Interviewer: The target is the 3'-phosphoesterase domain of DNA ligase D: MPEHPIYVIQKHAASHLHYDFRLEVCGVLKSWAIPKGPSTDPRVKRLAMPTEDHPLEYATFEGVIPEGQYGAGTVMVWDIGTYRNLRGDEADMEQAYGEGRIEVWLEGRKLKGGYALIRAGRMGDKRGWLLIKMRDEYANKPEDPAVTEPDSALTGRTLEEISGG

The starting minibinder is: MDEKEEKLREMAERLRRRIERSGGYDDDDPEYAIYEAIEDLIEDYEKARDPEDKRMYAKGIAFLAKNADEFIRAIRELEER

Structure prediction before any mutation:
Amino acid sequence: MPEHPIYVIQKHAASHLHYDFRLEVCGVLKSWAIPKGPSTDPRVKRLAMPTEDHPLEYATFEGVIPEGQYGAGTVMVWDIGTYRNLRGDEADMEQAYGEGRIEVWLEGRKLKGGYALIRAGRMGDKRGWLLIKMRDEYANKPEDPAVTEPDSALTGRTLEEISGG
Amino acid sequence: MDEKEEKLREMAERLRRRIERSGGYDDDDPEYAIYEAIEDLIEDYEKARDPEDKRMYAKGIAFLAKNADEFIRAIRELEER
């Protein structure tokens, strides 16, 4: 039994480069597309668009999805680790997801510290969330991580190396 | 500038004018942060060639603009803790 739930960000070069932020909740990876990528700057609010749940095994997938399959393109495990629920005494993760107020402490290879996912809208209009770095000792660490930490957290490979290899 | 892009920029401009009227030019102001998030997405919309990508950006921009007040309130509540 894992001691802490999985956190992963996958960098996906499909029709457009984007990042997929994923958290293990109730045995699946709850997922959001982050078109602008993660930020460590607490002043920056990133659009987070919910996407399909993924099986837990997908968290370590790094490789090429062939043309003709859903999600075709090159996938990198950009960051990976575990997380703790910062709202633990107030809400479990399923409840936090349902309320649209997730607060987690990340223990990734690249990203560490507090992050919030906040949903807006009512029942029929809740297609988007914001991903926000919380103010703590890891604010701006690393600075501009999508640019300064571009390579795989698992293998050190670039997207180009993954697609060619 | 096509009709959809002009509409998206009008949404952003309304928010900018609200910020100016309130005197909230502080980088830490949640309203300014939402405005900047919208502007960044408009730039991506302008650069995108794939119609599916353009549609995704337009939906995100419209969603942020439509729900700006709710997001601003939620961010303020988060940051008070």

Designer: All structures and effects on binding here are computed predictions, not laboratory measurements.

Interviewer: What happens with leucine in place of the binder's Phe63 and tryptophan in place of its Phe71?

Designer: The pair is expected to hurt. Trp71 reaches more of the target, adding Arg119 and Gly128, but Leu63 only grazes Gly128, where the larger phenylalanine rests. The starting design remains the reference.

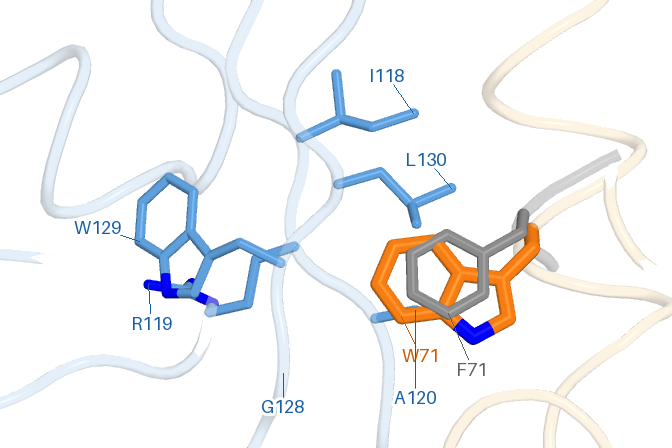
Tryptophan in place of Phe71 near target Ala120 and Trp129, with old side chain gray, new orange and target blue. The close-ups each come from a single predicted structure, whose polar contacts are dashed; the text follows the consensus of the predictions, so the two can differ.

Interviewer: And phenylalanine in place of Tyr57, with tryptophan in place of Phe63?

Designer: This is expected to help, and becomes the reference. Lacking tyrosine's hydroxyl, Phe57 settles against target His16 and Pro35. Trp63 lies along target Asp125, Arg127 and Gly128, hydrogen bonding to the glycine's backbone. Either edit could be responsible.

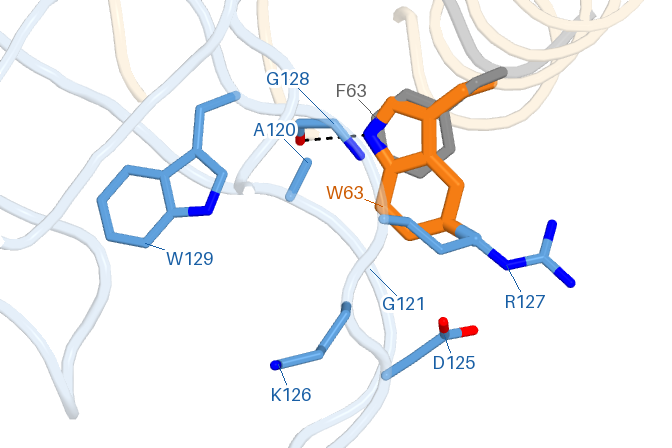
Tryptophan in place of Phe63, near target Asp125, Arg127 and Gly128.

Interviewer: From there, glutamate in place of Ile75 and glutamine in place of Glu79?

Designer: That is expected to hurt badly, leaving no reliable pose. In the reference, Ile75 touches target Lys45 and Ile132, while Glu79 pairs with that lysine. Burying a charge at position 75 may be costly.

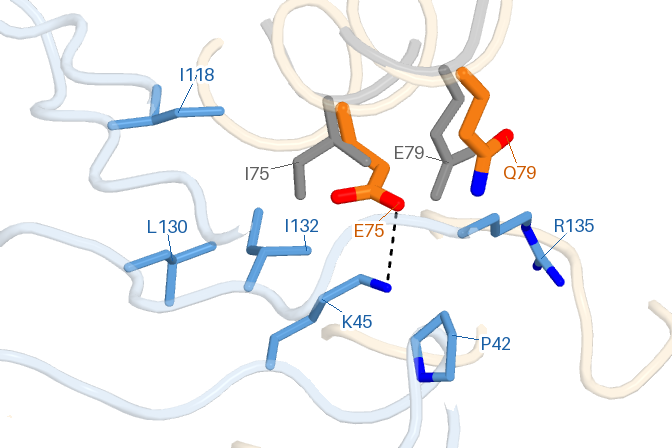
Glutamate in place of Ile75 and glutamine in place of Glu79, near target Lys45 and Ile132.

Interviewer: Methionine in place of Phe71, with lysine in place of Glu79?

Designer: These are expected to hurt greatly, and the binder's placement becomes uncertain. Methionine probably cannot match a ring covering target Ile118, Arg119, Ala120, Trp129 and Leu130, and lysine may repel target Lys45.

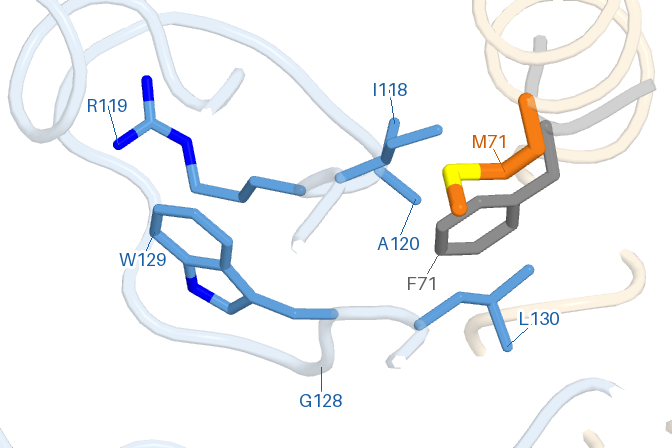
Methionine in place of Phe71, near target Ile118 and Trp129.

Interviewer: What about lysine in place of Asp40 and threonine in place of Asp50?

Designer: The step is expected to hurt considerably. Lys40 moves against target Lys36, bringing positive charges together. Target Ser15 also loses its hydrogen bonds from binder positions 50 and 53.

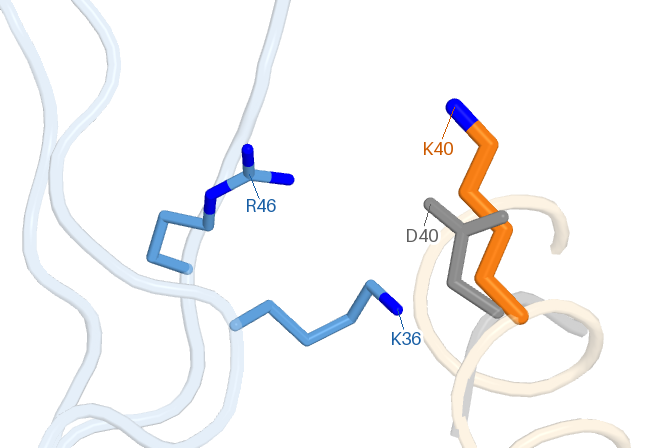
Lysine in place of Asp40, near target Lys36 and Arg46.

Interviewer: Glutamate in place of Asp28, and histidine in place of Phe57?

Designer: Expect them to hurt. Glu28 keeps the salt bridge to target Arg135, but the more polar His57 leaves target His16 and only brushes Pro35, which seems the likelier cost.

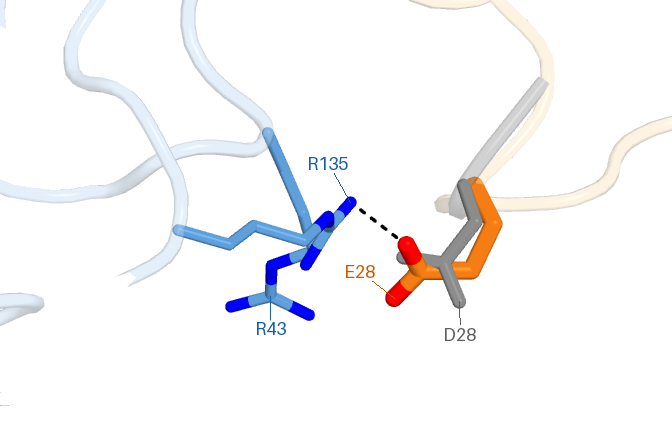
Glutamate in place of Asp28, near target Arg43 and Arg135.

Interviewer: How about leucine in place of Asp28 and aspartate in place of Glu70?

Designer: Together they are expected to hurt a lot. Leu28 trades the salt bridge with target Arg135 for contact with Arg43. The shorter Asp70 still bonds to the backbone of target Gly121 but no longer rests on Ala120.

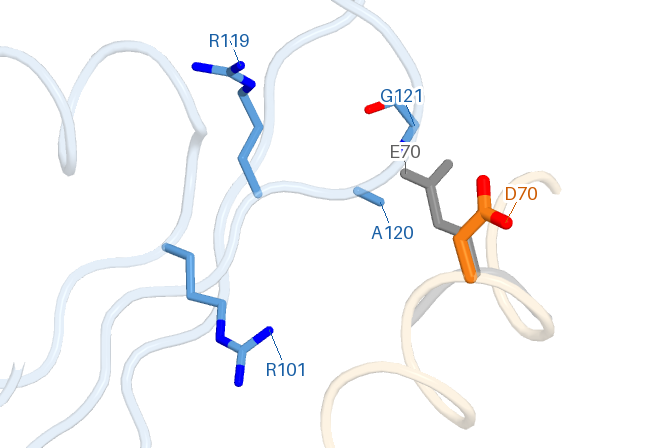
Aspartate in place of Glu70, near target Ala120 and Gly121.

Interviewer: Phenylalanine in place of Ala74, plus tryptophan in place of Ile75?

Designer: This is expected to hurt severely, and no dependable complex emerges. The original side chains fit against target Ile118, Lys45 and Ile132, where two large rings may lack room.

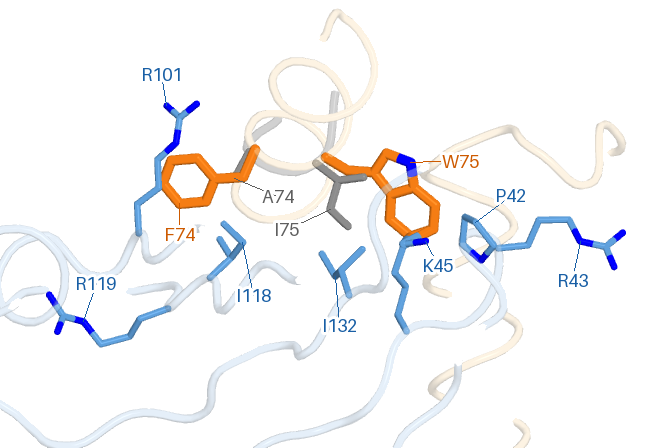
Phenylalanine in place of Ala74 and tryptophan in place of Ile75, near target Lys45 and Ile118.

Interviewer: And asparagine in place of Asp53, with isoleucine in place of Glu70?

Designer: Those edits are expected to hurt. Contact with target His16 and Ala120 survives, but hydrogen bonds to target Ser15 and the backbones of His16 and Gly121 disappear. Contact alone seems a poor substitute.

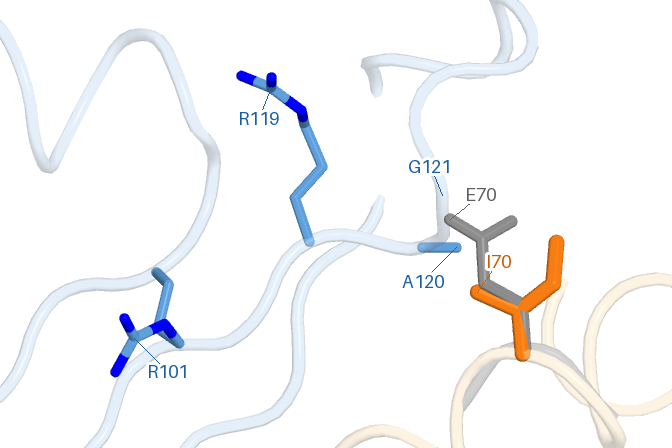
Isoleucine in place of Glu70, near target Ala120 and Gly121.

Interviewer: Asparagine in place of Asp44, and serine in place of Arg81?

Designer: They are expected to hurt substantially. Asp44 forms a salt bridge with target Lys36, and Arg81 with target Glu103. The neutral replacements keep neither and merely skim the surface.

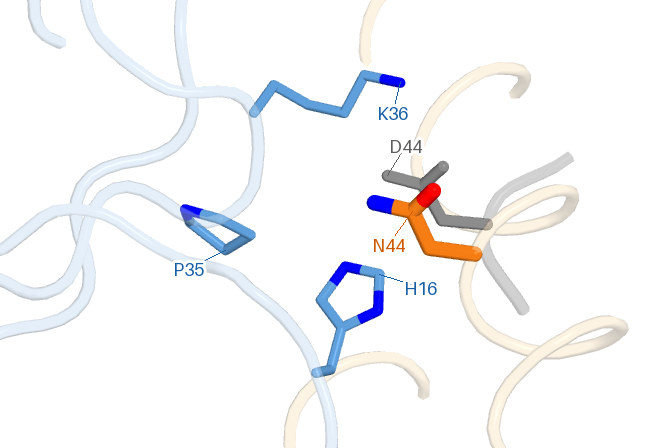
Asparagine in place of Asp44, near target His16, Pro35 and Lys36.

Interviewer: What of tyrosine in place of Leu64 and phenylalanine in place of Ala74?

Designer: This step is expected to hurt badly, with no trustworthy pose. In the reference, Leu64 nestles against target Leu47 and Leu130, and Ala74 against target Ile118. Crowding is plausible, though neither step containing Phe74 isolates it.

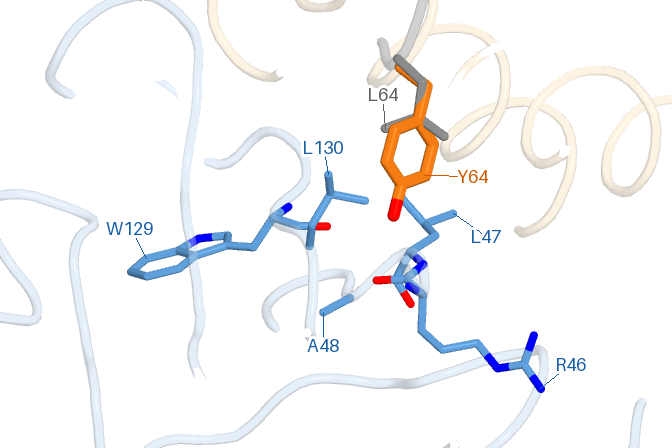
Tyrosine in place of Leu64, overlaid on the reference pose near target Leu47 and Leu130.

Interviewer: Leucine in place of Ile75, with histidine in place of Arg81?

Designer: Expect that to hurt greatly. Leu75 keeps isoleucine's partners and adds target Leu130, but His81 loses the bridge to target Glu103, perhaps the greater cost. Binder Glu79 also loses its bridge to target Lys45.

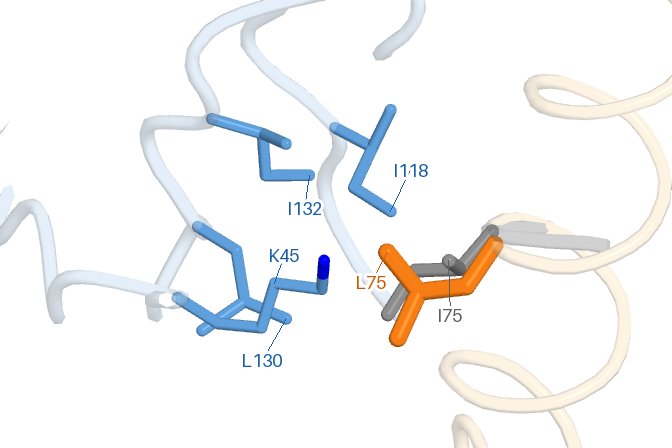
Leucine in place of Ile75, near target Lys45, Leu130 and Ile132.

Interviewer: And tyrosine in place of Phe57, with leucine in place of Glu70?

Designer: The combination is expected to hurt heavily. The restored tyrosine holds target Pro35 but not His16, and leucine's side chain cannot hydrogen bond to target Gly121. Binder Phe71 and Ala74 also slip off target Ile118.

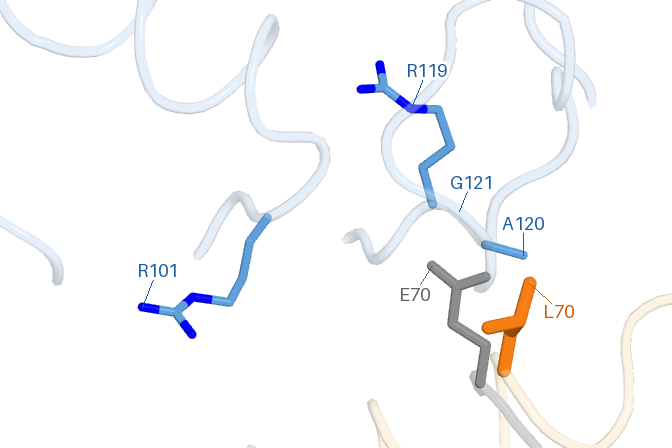
Leucine in place of Glu70, near target Ala120 and Gly121.

Interviewer: Alanine in place of Phe57, and arginine in place of Phe71?

Designer: These are expected to hurt severely, and the binder cannot be placed with confidence. Removing the rings probably weakens two patches at once, around target Pro35 and Leu130, while putting charge into the largely nonpolar second one.

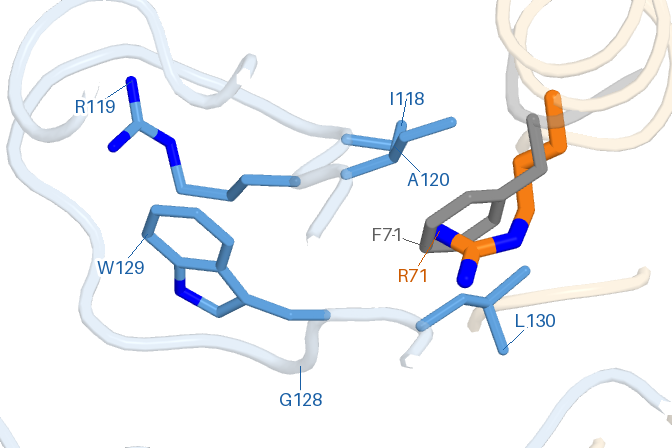
Arginine in place of Phe71, overlaid on the reference pose near target Ile118 and Leu130.

Interviewer: How about valine in place of Ile34 and tyrosine in place of Leu78?

Designer: That is expected to hurt a great deal. Val34 loses a faint contact with target Leu130, and Tyr78 exchanges target Ile132 for Ile118 and Met134. Distant contacts with target Ser15 and His16 also weaken, suggesting that the binder shifts.

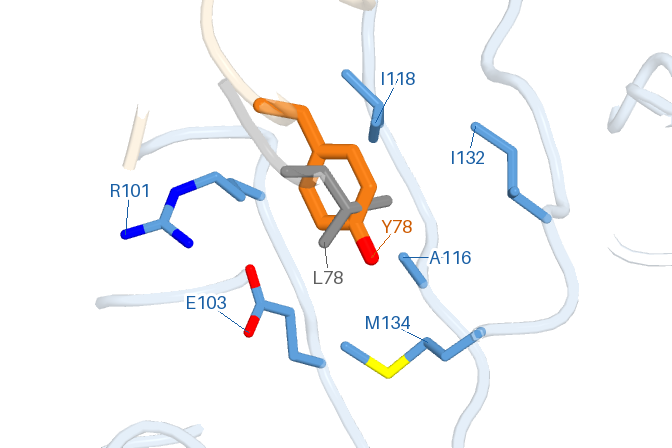
Tyrosine in place of Leu78, near target Glu103, Ile118 and Met134.

Interviewer: Histidine in place of Asp28, plus leucine in place of Ala37?

Designer: The pair is expected to hurt. Leu37 gains a nonpolar contact with target Leu47, but His28 gives up the bridge to target Arg135, and binder Phe71 leaves target Trp129. The losses apparently outweigh the gain.

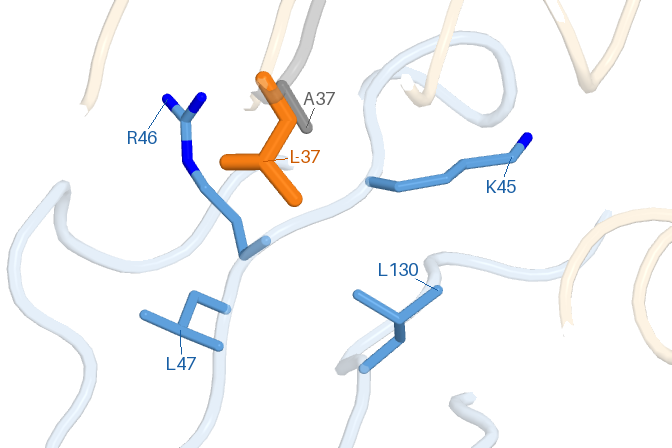
Leucine in place of Ala37, near target Lys45 and Leu47.

Interviewer: Phenylalanine in place of Asn67, with asparagine in place of Arg81?

Designer: This too is expected to hurt. Phe67 extends contact from target Ala120 to Gly121, but Asn81, like serine and histidine before it, loses the bridge to target Glu103, a plausible shared cause.

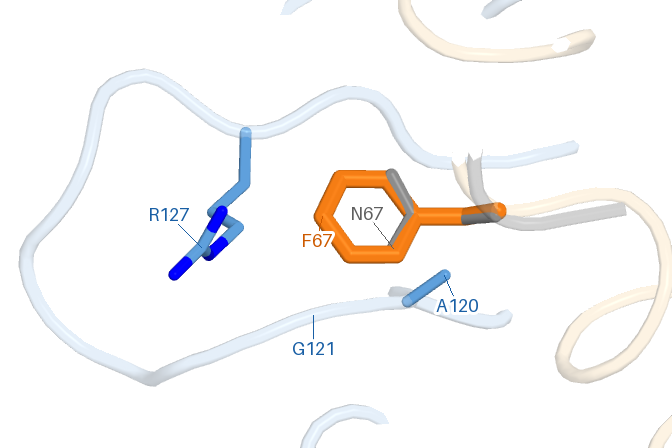
Phenylalanine in place of Asn67, near target Ala120 and Gly121.

Interviewer: And glutamine in place of Ala33, with arginine in place of Glu46?

Designer: These are expected to help, and both join the reference. Alanine only touches target Lys45, whereas the longer Gln33 hydrogen bonds to it and reaches target Arg43, although binder Glu79 loses its bridge to that lysine. Binder position 46 has no lasting target contact before or after, so contacts cannot explain any share it has.

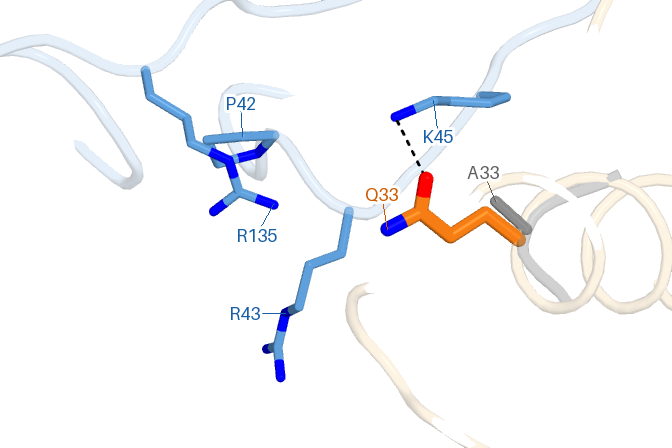
Glutamine in place of Ala33, near target Arg43 and Lys45.

Interviewer: Which design is best overall?

Designer: That one, carrying Gln33, Arg46, Phe57 and Trp63, which together are expected to help greatly relative to the start: MDEKEEKLREMAERLRRRIERSGGYDDDDPEYQIYEAIEDLIEDYRKARDPEDKRMFAKGIAWLAKNADEFIRAIRELEER

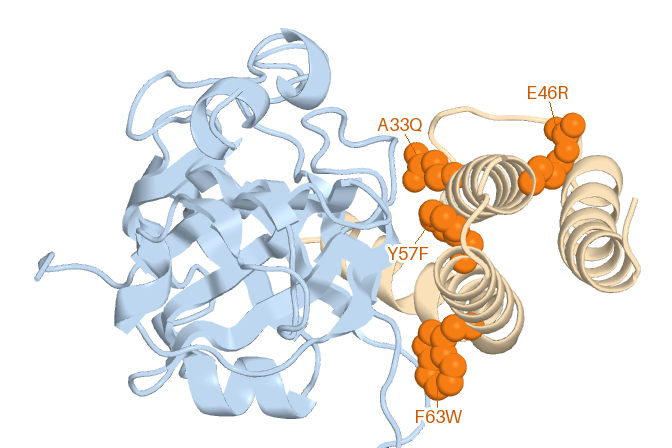
The final complex, with target pale blue, binder pale orange and side chains changed from the start as orange spheres.

Interviewer: What does this target want from a binder?

Designer: The edits come in pairs, so individual preferences are inferred. The predictions favor a nonpolar helix face with three rings: Phe57 on target His16 and Pro35, Trp63 along target Arg127 and Gly128, and Phe71 over target Ile118 and Leu130. Binder Leu64, Ile75, Leu78 and a small Ala74 complete it.

Around that face they favor matched polar partners: acids at binder positions 28 and 44 for target Arg135 and Lys36, Asp50 and Asp53 for target Ser15, Glu70 for target Gly121, Gln33 for target Lys45, and Arg81 for target Glu103. They disfavor charge at binder positions 71 and 75, bulky rings at 64, 74, 75 and 78, and trading those polar pairings for extra nonpolar contact.